# Side-chain replacements in a nanobody against a RelE/ParE family toxin

The nanobody covered a mostly helical surface of a type II toxin-antitoxin system RelE/ParE family toxin from Verrucomicrobiota. There, aliphatic and aromatic side chains lay alongside small glycines and several charged residues.

Target sequence: MDRRLVWTEKASGDIEATVRYIARRDPGAAARMGLGIYDRAQILLTQPEAGTILDEQRDGGWRKLIFRRWKIVYAIRGDAVIVGRVWPAAMGEADMQTPL

Starting nanobody: EVQLVESGGGLVQAGGSLRLFCAASGFDVGDYAIAWLRQAPGKRREWVALIFFFKLTVYADSVKDRFTISRDNAKNTVSLQMNSLKPEDTAIYFCARSGAGGFKLWGQGTQVTVSS

Modelled complex:
Amino acid sequence: MDRRLVWTEKASGDIEATVRYIARRDPGAAARMGLGIYDRAQILLTQPEAGTILDEQRDGGWRKLIFRRWKIVYAIRGDAVIVGRVWPAAMGEADMQTPL
Amino acid sequence: EVQLVESGGGLVQAGGSLRLFCAASGFDVGDYAIAWLRQAPGKRREWVALIFFFKLTVYADSVKDRFTISRDNAKNTVSLQMNSLKPEDTAIYFCARSGAGGFKLWGQGTQVTVSS
Repeated sequence: MDRRLVWTEKASGDIEATVRYIARRDPGAAARMGLGIYDRAQILLTQPEAGTILDEQRDGGWRKLIFRRWKIVYAIRGDAVIVGRVWPAAMGEADMQTPL
Repeated sequence: EVQLVESGGGLVQAGGSLRLFCAASGFDVGDYAIAWLRQAPGKRREWVALIFFFKLTVYADSVKDRFTISRDNAKNTVSLQMNSLKPEDTAIYFCARSGAGGFKLWGQGTQVTVSS
């Protein structure tokens, strides 16, 4: 009954890369950014359709939820919300052709 | 009832080691980011170490390479191994769970005193 938030290896790696990059100069800012991304994604446990549809023509039903300069890219699968990628909002469309 | 309880503090000589423990009840530590913070007398509480649910850890520059945060999901605890302790590490140490807008759930704290 409870919805689960699942982070793929790709999504976890995206956050890790971001946090490590920032932490080289400002560990406090890195911690705040990583926590913010995680905290923003928690809204999906109660509002899984809060993000906008990323590609309406894709069968996967991917959505994006914006946090600051980041896109949290996710899909709803049964009782799980699967976060597939996290990357800069100014970046082009994610490569969703690679399997999660 | 959701709570965090710190333990393991004490008096230690400079250069020594201590391990702190943070026991959680009412929630699983594996589902949250858990941090250790500290507050020295007359100073603001400062962040020292953080562990994310996906195992990534981040440390403040002042403790990097000396402190190690870890999590034991079976015991529902988070610990802080503190090595090469300095008098500047003297503080009350708190563990905290992430929440909206920062760290909202805190323990009572455990005193660490490092003497010369």

Nothing here was measured; all structures and outcomes were computed. Residues belong to the binder unless assigned to the target, and numbering is sequential along each chain, not by an antibody scheme. Each mutant was made from the running best, and only improvements were carried forward.

## 1. A33P

Ala33 in CDR1 only grazed target Leu35. With proline, predicted affinity was higher than for the starting design, and A33P was kept. Pro33 packed against target Leu35 and Tyr38, suggesting that its ring filled spare hydrophobic space.

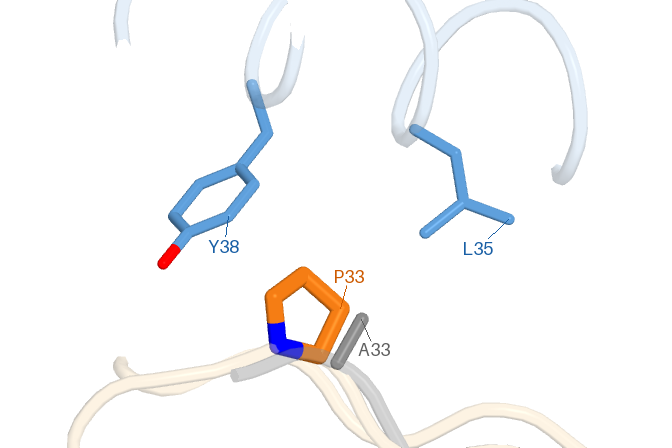
A33P beside target Leu35 and Tyr38, with the old side chain gray, the new one orange and target residues blue. Each close-up shows one of several predicted models, with close polar atoms joined by dashes; only those that persist from model to model count as bonds in the text.

## 2. G101R

Gly101 in CDR3 lightly touched target Asp39. When it became arginine, predicted affinity held steady. Phe52 gained contact with target Leu35, but Arg101 formed no salt bridge with the nearby aspartate.

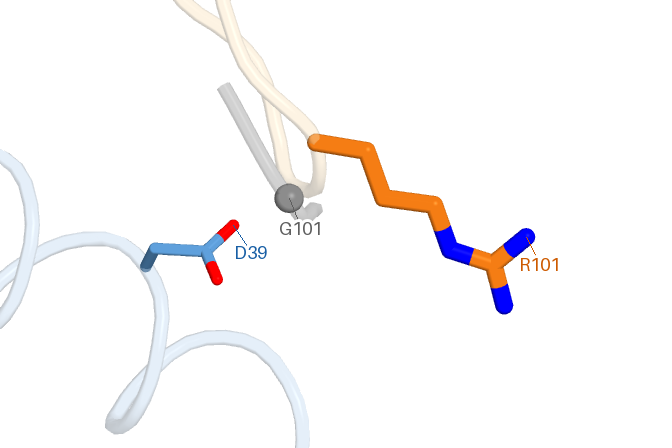
G101R beside target Asp39.

## 3. F52H

Phe52 in CDR2 rested on target Gly34. The predicted effect of F52H on binding was strongly negative. No reliable pose emerged, but the surface exposed at a helical glycine may need a larger, less polar ring than histidine's.

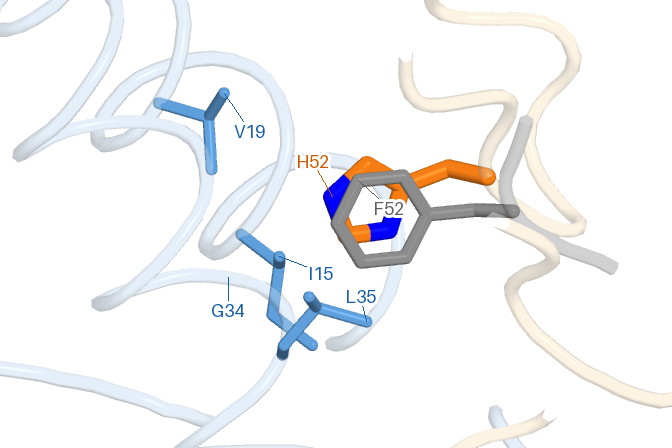
F52H with target Ile15, Val19, Gly34 and Leu35.

## 4. L50F

Leu50 in CDR2 packed against target Ala31 and Leu35. The mutant's predicted affinity was far lower than that of the running best. The binder could not be placed confidently, perhaps because phenylalanine was too bulky here.

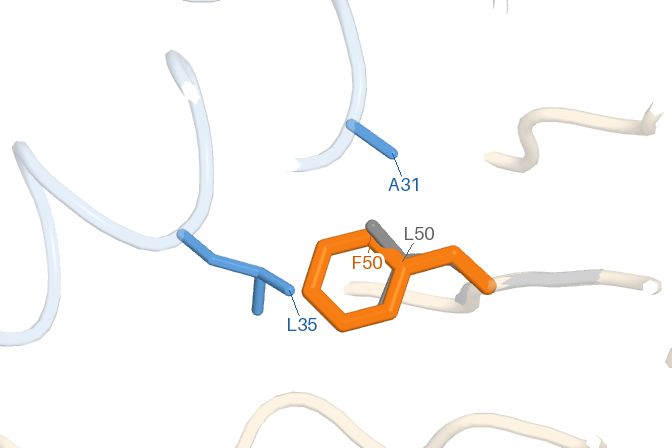
L50F laid onto the earlier pose, with target Ala31 and Leu35.

## 5. F54L, A100L, F103L

Phe54 in CDR2 contacted target Ser12 and Ile15; in CDR3, Ala100 grazed target Asp39 and Phe103 lay against target Leu35. With leucine at all three positions, predicted affinity held steady. Leu54 lost target Ile15, Leu100 also brushed target Ile43, and Leu103 preserved the packing. A new backbone hydrogen bond between Gly102 and target Asp39 may have offset the loss.

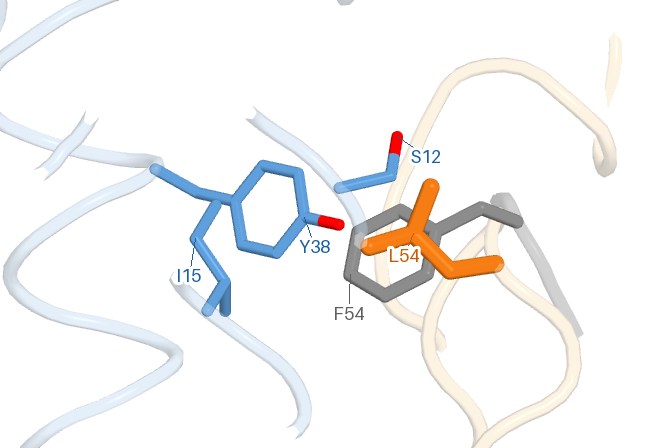
F54L with target Ser12, Ile15 and Tyr38.

## 6. K55G

Lys55 in CDR2 had no stable target contact. The predicted effect of K55G was positive, and it joined A33P in the running best. Gly55 made no stable contact either, but Phe52 gained packing against target Val19 and Leu35. Glycine's backbone freedom may have let the loop settle better.

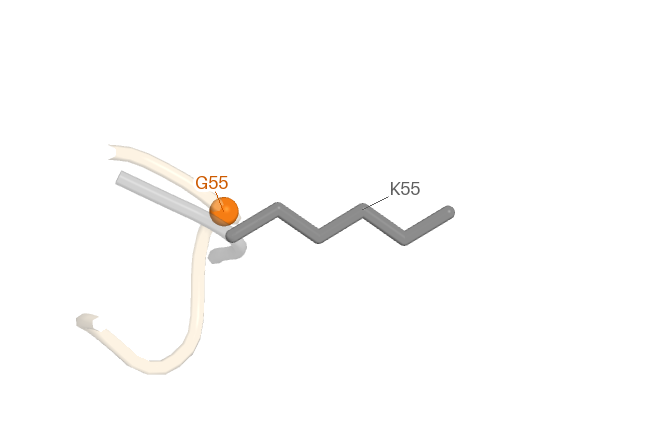
K55G, with no target residue near enough to draw.

## 7. L56V

Leu56 in CDR2 lay across target Glu16, Val19 and Arg20. Predicted affinity was lower with valine. Val56 retained only the glutamate contact, and Phe54 lost target Ser12. Valine was probably too short to span this stretch of helix.

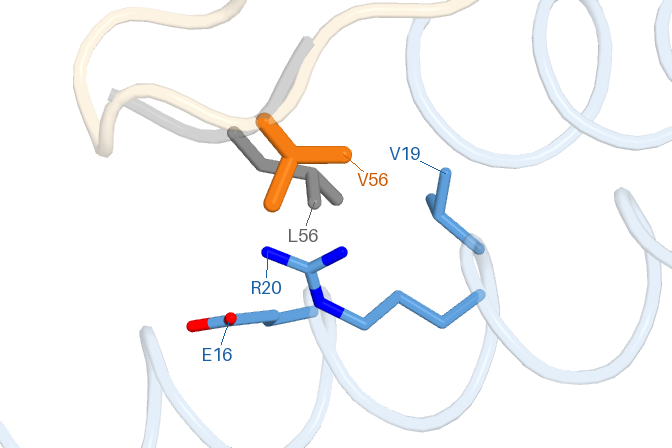
L56V with target Glu16, Val19 and Arg20.

## 8. F53L, S98G, G101R

Phe53 in CDR2 packed against target Trp7 and Tyr38. In CDR3, Ser98 grazed target Leu35 and Tyr38, and Gly101 had a backbone hydrogen bond to target Asp39. With the three replacements, predicted affinity fell. Leu53 kept only target Tyr38, Gly98 and Arg101 made no stable contact, and Phe54 lost target Glu16. Any of these losses could have contributed.

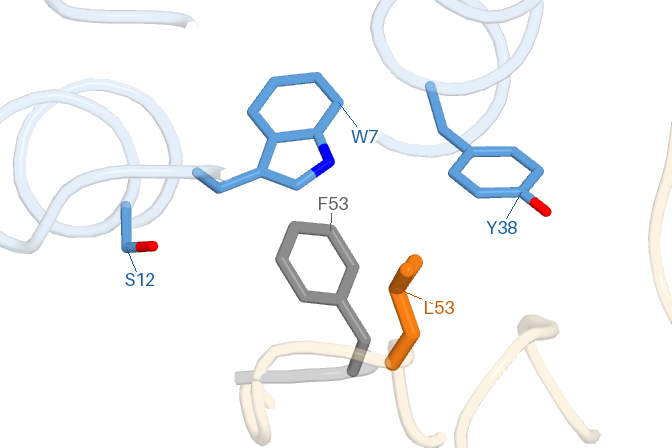
F53L with target Trp7, Ser12 and Tyr38.

## 9. F54L, L56N, A100F

Phe54 and Leu56 together covered target Ser12, Ile15, Glu16, Val19 and Arg20, while Ala100 had a backbone hydrogen bond to target Asp39. The predicted effect of replacing all three was strongly negative. No dependable pose remained. Reduced hydrophobic packing by CDR2 was a plausible cause, though no replacement was isolated.

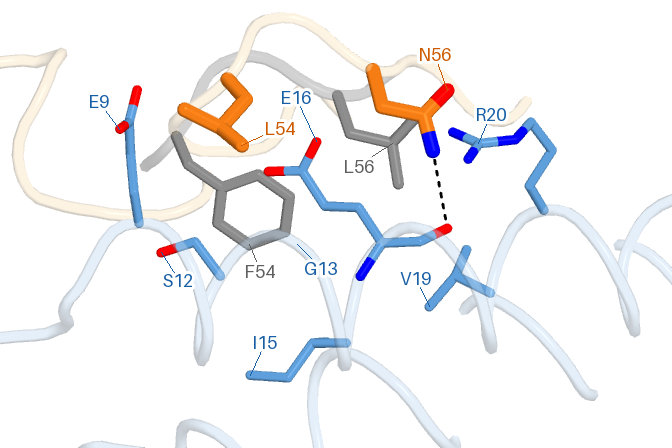
F54L and L56N with target residues including Ser12, Ile15, Glu16, Val19 and Arg20.

## 10. F53K

Phe53 bridged target Trp7 and Tyr38. Predicted affinity was far lower with lysine, which held only the tyrosine. Phe54 gained target Trp7 but lost target Ile15 and Glu16, and Leu56 lost target Arg20. A charge on this aromatic patch apparently disturbed the neighboring packing too.

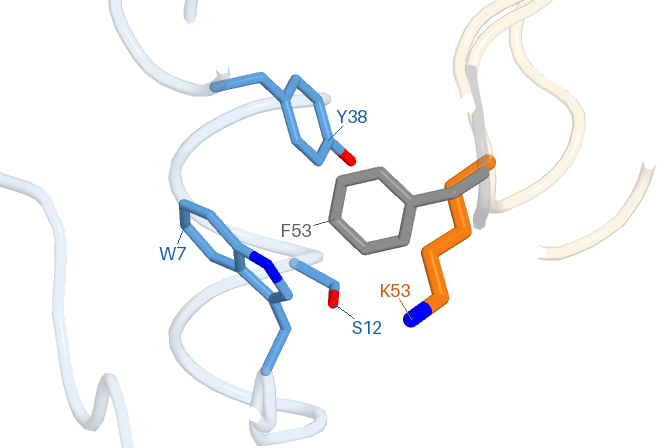
F53K with target Trp7, Ser12 and Tyr38.

## 11. Y32V, Y59W, F103I

Tyr32 in CDR1 grazed target Tyr38, Tyr59 in CDR2 grazed target Pro27, and Phe103 rested on target Leu35. After their replacement, predicted affinity held steady. Val32 and Trp59 remained marginal, while Ile103 and Phe52 no longer packed against target Leu35. Gly102 gained a backbone hydrogen bond to target Asp39, possibly compensating.

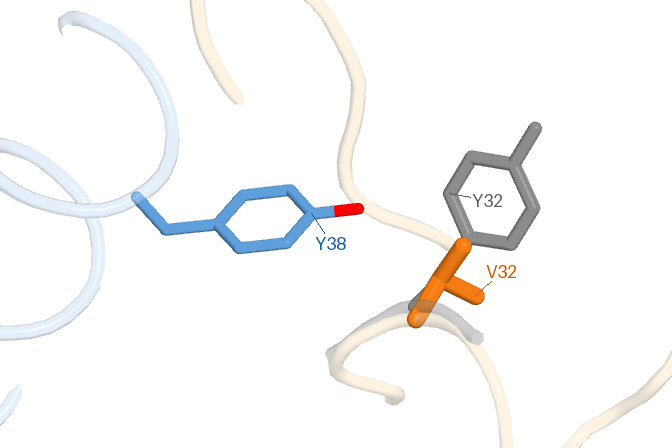
Y32V beside target Tyr38.

## 12. F54L

Phe54 contacted target Ser12, Ile15 and Glu16. The predicted effect of F54L alone was strongly negative. Leu54 reached only the serine, and Phe52 lost target Leu35. In mutant 5, the accompanying replacements or the presence of Lys55 may have masked this cost.

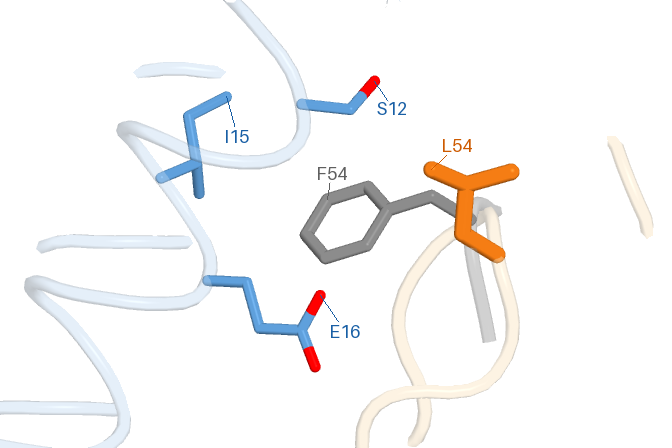
F54L with target Ser12, Ile15 and Glu16.

## 13. Y59G

Tyr59 made only glancing contact with target Pro27. With glycine, predicted affinity was similar to that of the running best. The slight contact persisted, suggesting that the ring contributed little.

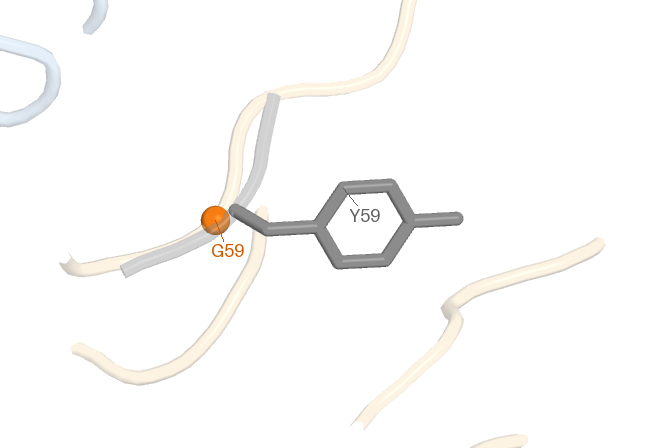
Y59G, with no target residue near enough to draw.

## 14. F52W, L56E, G99N

Phe52 covered target Val19, Gly34 and Leu35; Leu56 spanned target Glu16, Val19 and Arg20; and Gly99 in CDR3 grazed target Asp39. With these replacements, predicted affinity fell sharply, leaving no trustworthy pose. Crowding by Trp52 or repulsion between Glu56 and target Glu16 were possible causes that could not be separated.

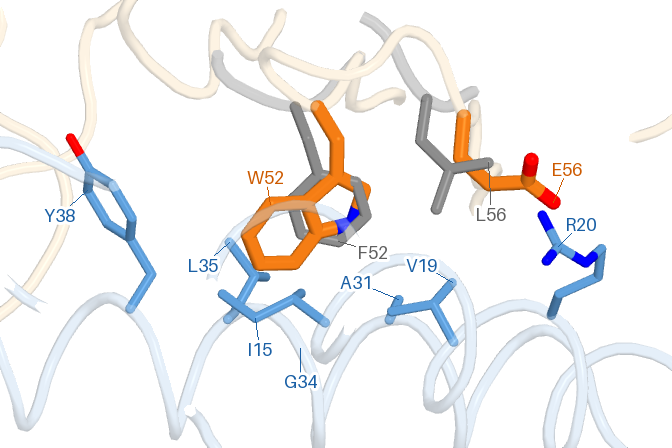
F52W and L56E with target residues including Val19, Arg20, Gly34 and Leu35.

## 15. F53V

Phe53 lay against target Trp7 and Tyr38. The predicted effect of F53V was negative. Val53 kept the tyrosine but seemed too short to reach the tryptophan. Phe52 lost target Leu35, and Gly102 replaced Ala100 in backbone hydrogen bonding to target Asp39.

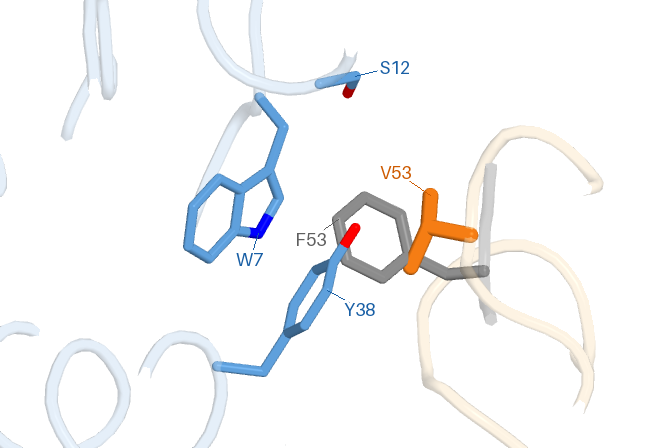
F53V with target Trp7, Ser12 and Tyr38.

## 16. A100L

Ala100 had a backbone hydrogen bond to target Asp39. Predicted affinity was similar with leucine. Leu100 kept the bond and added packing against target Gln42, a polar partner that probably offered little hydrophobic benefit.

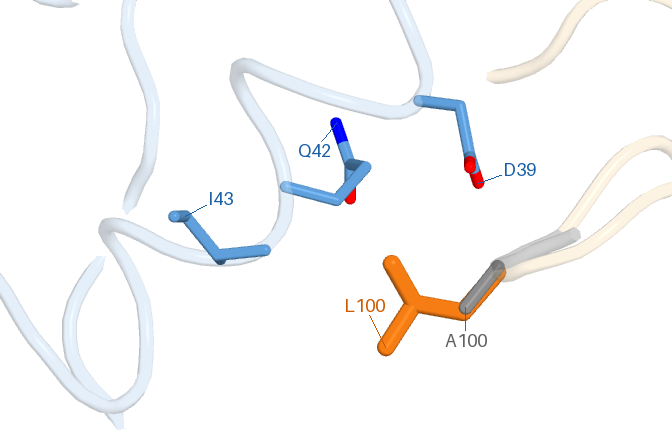
A100L with target Asp39, Gln42 and Ile43.

## 17. L56R

Leu56 packed along target Glu16, Val19 and Arg20. When it became arginine, predicted affinity fell. Arg56 formed salt bridges with target Glu9 and Glu16 and contacted target Ser12 and Gly13, but the pose shifted. Framework Trp47 exchanged target Pro27 and Gly28 for Val19 and Ala30, and Phe52 exchanged target Gly34 for Ile15. The charge pairs apparently did not repay the disrupted packing.

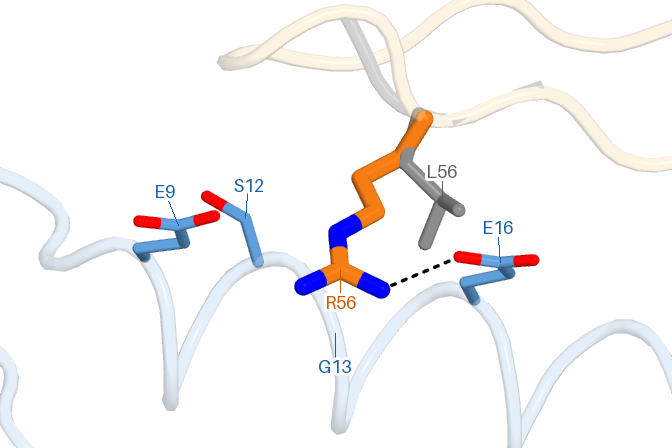
L56R with the old binder laid onto the new pose, beside target Glu9, Ser12, Gly13 and Glu16.

## 18. F53L, F54L, S98V

Phe53 contacted target Trp7 and Tyr38; Phe54 contacted target Ser12, Ile15 and Glu16; and Ser98 grazed target Leu35 and Tyr38. The combined effect on predicted binding was positive, and all three replacements were kept.

Leu53 retained both aromatic partners, Leu54 packed against target Glu9, Ser12 and Glu16, and Val98 packed against target Leu35 and Tyr38. Leu53, Leu54 and Leu56 gained backbone hydrogen bonds to target Glu16. Phe52 exchanged target Leu35 for Glu16 and Tyr38, and Asp61 lost target Pro27. Since F54L alone was unfavorable, the replacements probably cooperated to reseat CDR2.

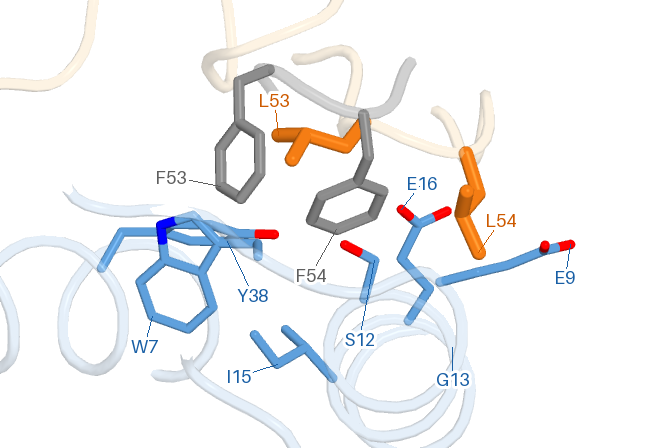
F53L and F54L with target residues including Trp7, Glu9, Ser12, Glu16 and Tyr38.

## 19. L53F

Leu53 packed against target Trp7 and Tyr38, with a backbone hydrogen bond to target Glu16. With phenylalanine restored, predicted affinity was far lower. Phe53 kept those interactions and added target Ser12, while Phe52 gained target Ile15 and Asp61 regained target Pro27. The contacts did not explain the drop, but leucine was clearly preferred alongside Leu54 and Val98.

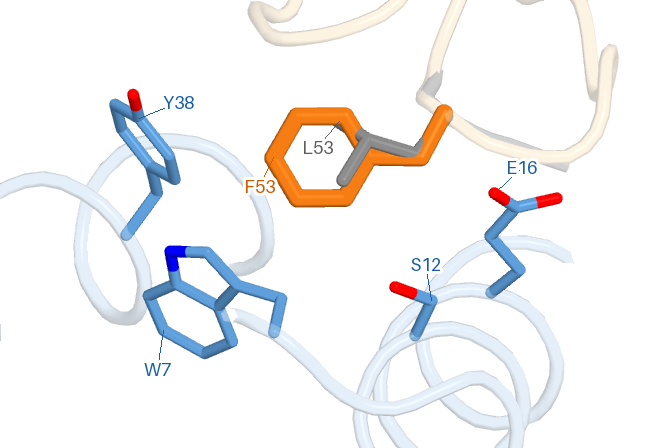
L53F with target Trp7, Ser12, Glu16 and Tyr38.

## What the predictions favored

The best design was mutant 18, carrying A33P, F53L, F54L, K55G and S98V. Its interface was confidently modelled, and its predicted binding was far better than the starting nanobody's.

Final sequence: EVQLVESGGGLVQAGGSLRLFCAASGFDVGDYPIAWLRQAPGKRREWVALIFLLGLTVYADSVKDRFTISRDNAKNTVSLQMNSLKPEDTAIYFCARVGAGGFKLWGQGTQVTVSS

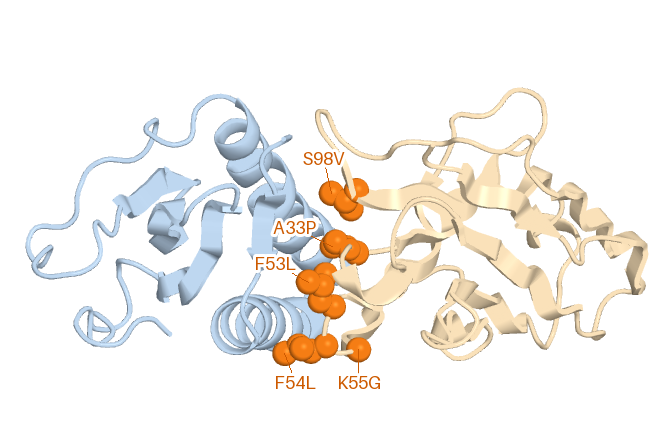
The final complex, with the target pale blue, the binder pale orange and side chains that differ from the start as orange spheres.

The predictions favored a hydrophobic interface centered on CDR2. Leu50 suited target Ala31 and Leu35, Phe52 suited the surface around target Gly34, and Leu56 had the reach to span target Glu16, Val19 and Arg20. Glycine was preferred to lysine at position 55. Leu53 and Leu54 were favored in combination with Val98, an arrangement with backbone hydrogen bonds to target Glu16. Compact, nonpolar Pro33 and Val98 covered target Leu35 and Tyr38, while Trp47 and Val58, never varied, covered target Pro27.

The predictions argued against phenylalanine at binder position 50, histidine at 52, lysine or valine at 53, and valine or arginine at 56, even when salt bridges formed. They also disfavored both mixed leucine and phenylalanine pairs at 53 and 54 when these arose from a single replacement, so those positions were best chosen together.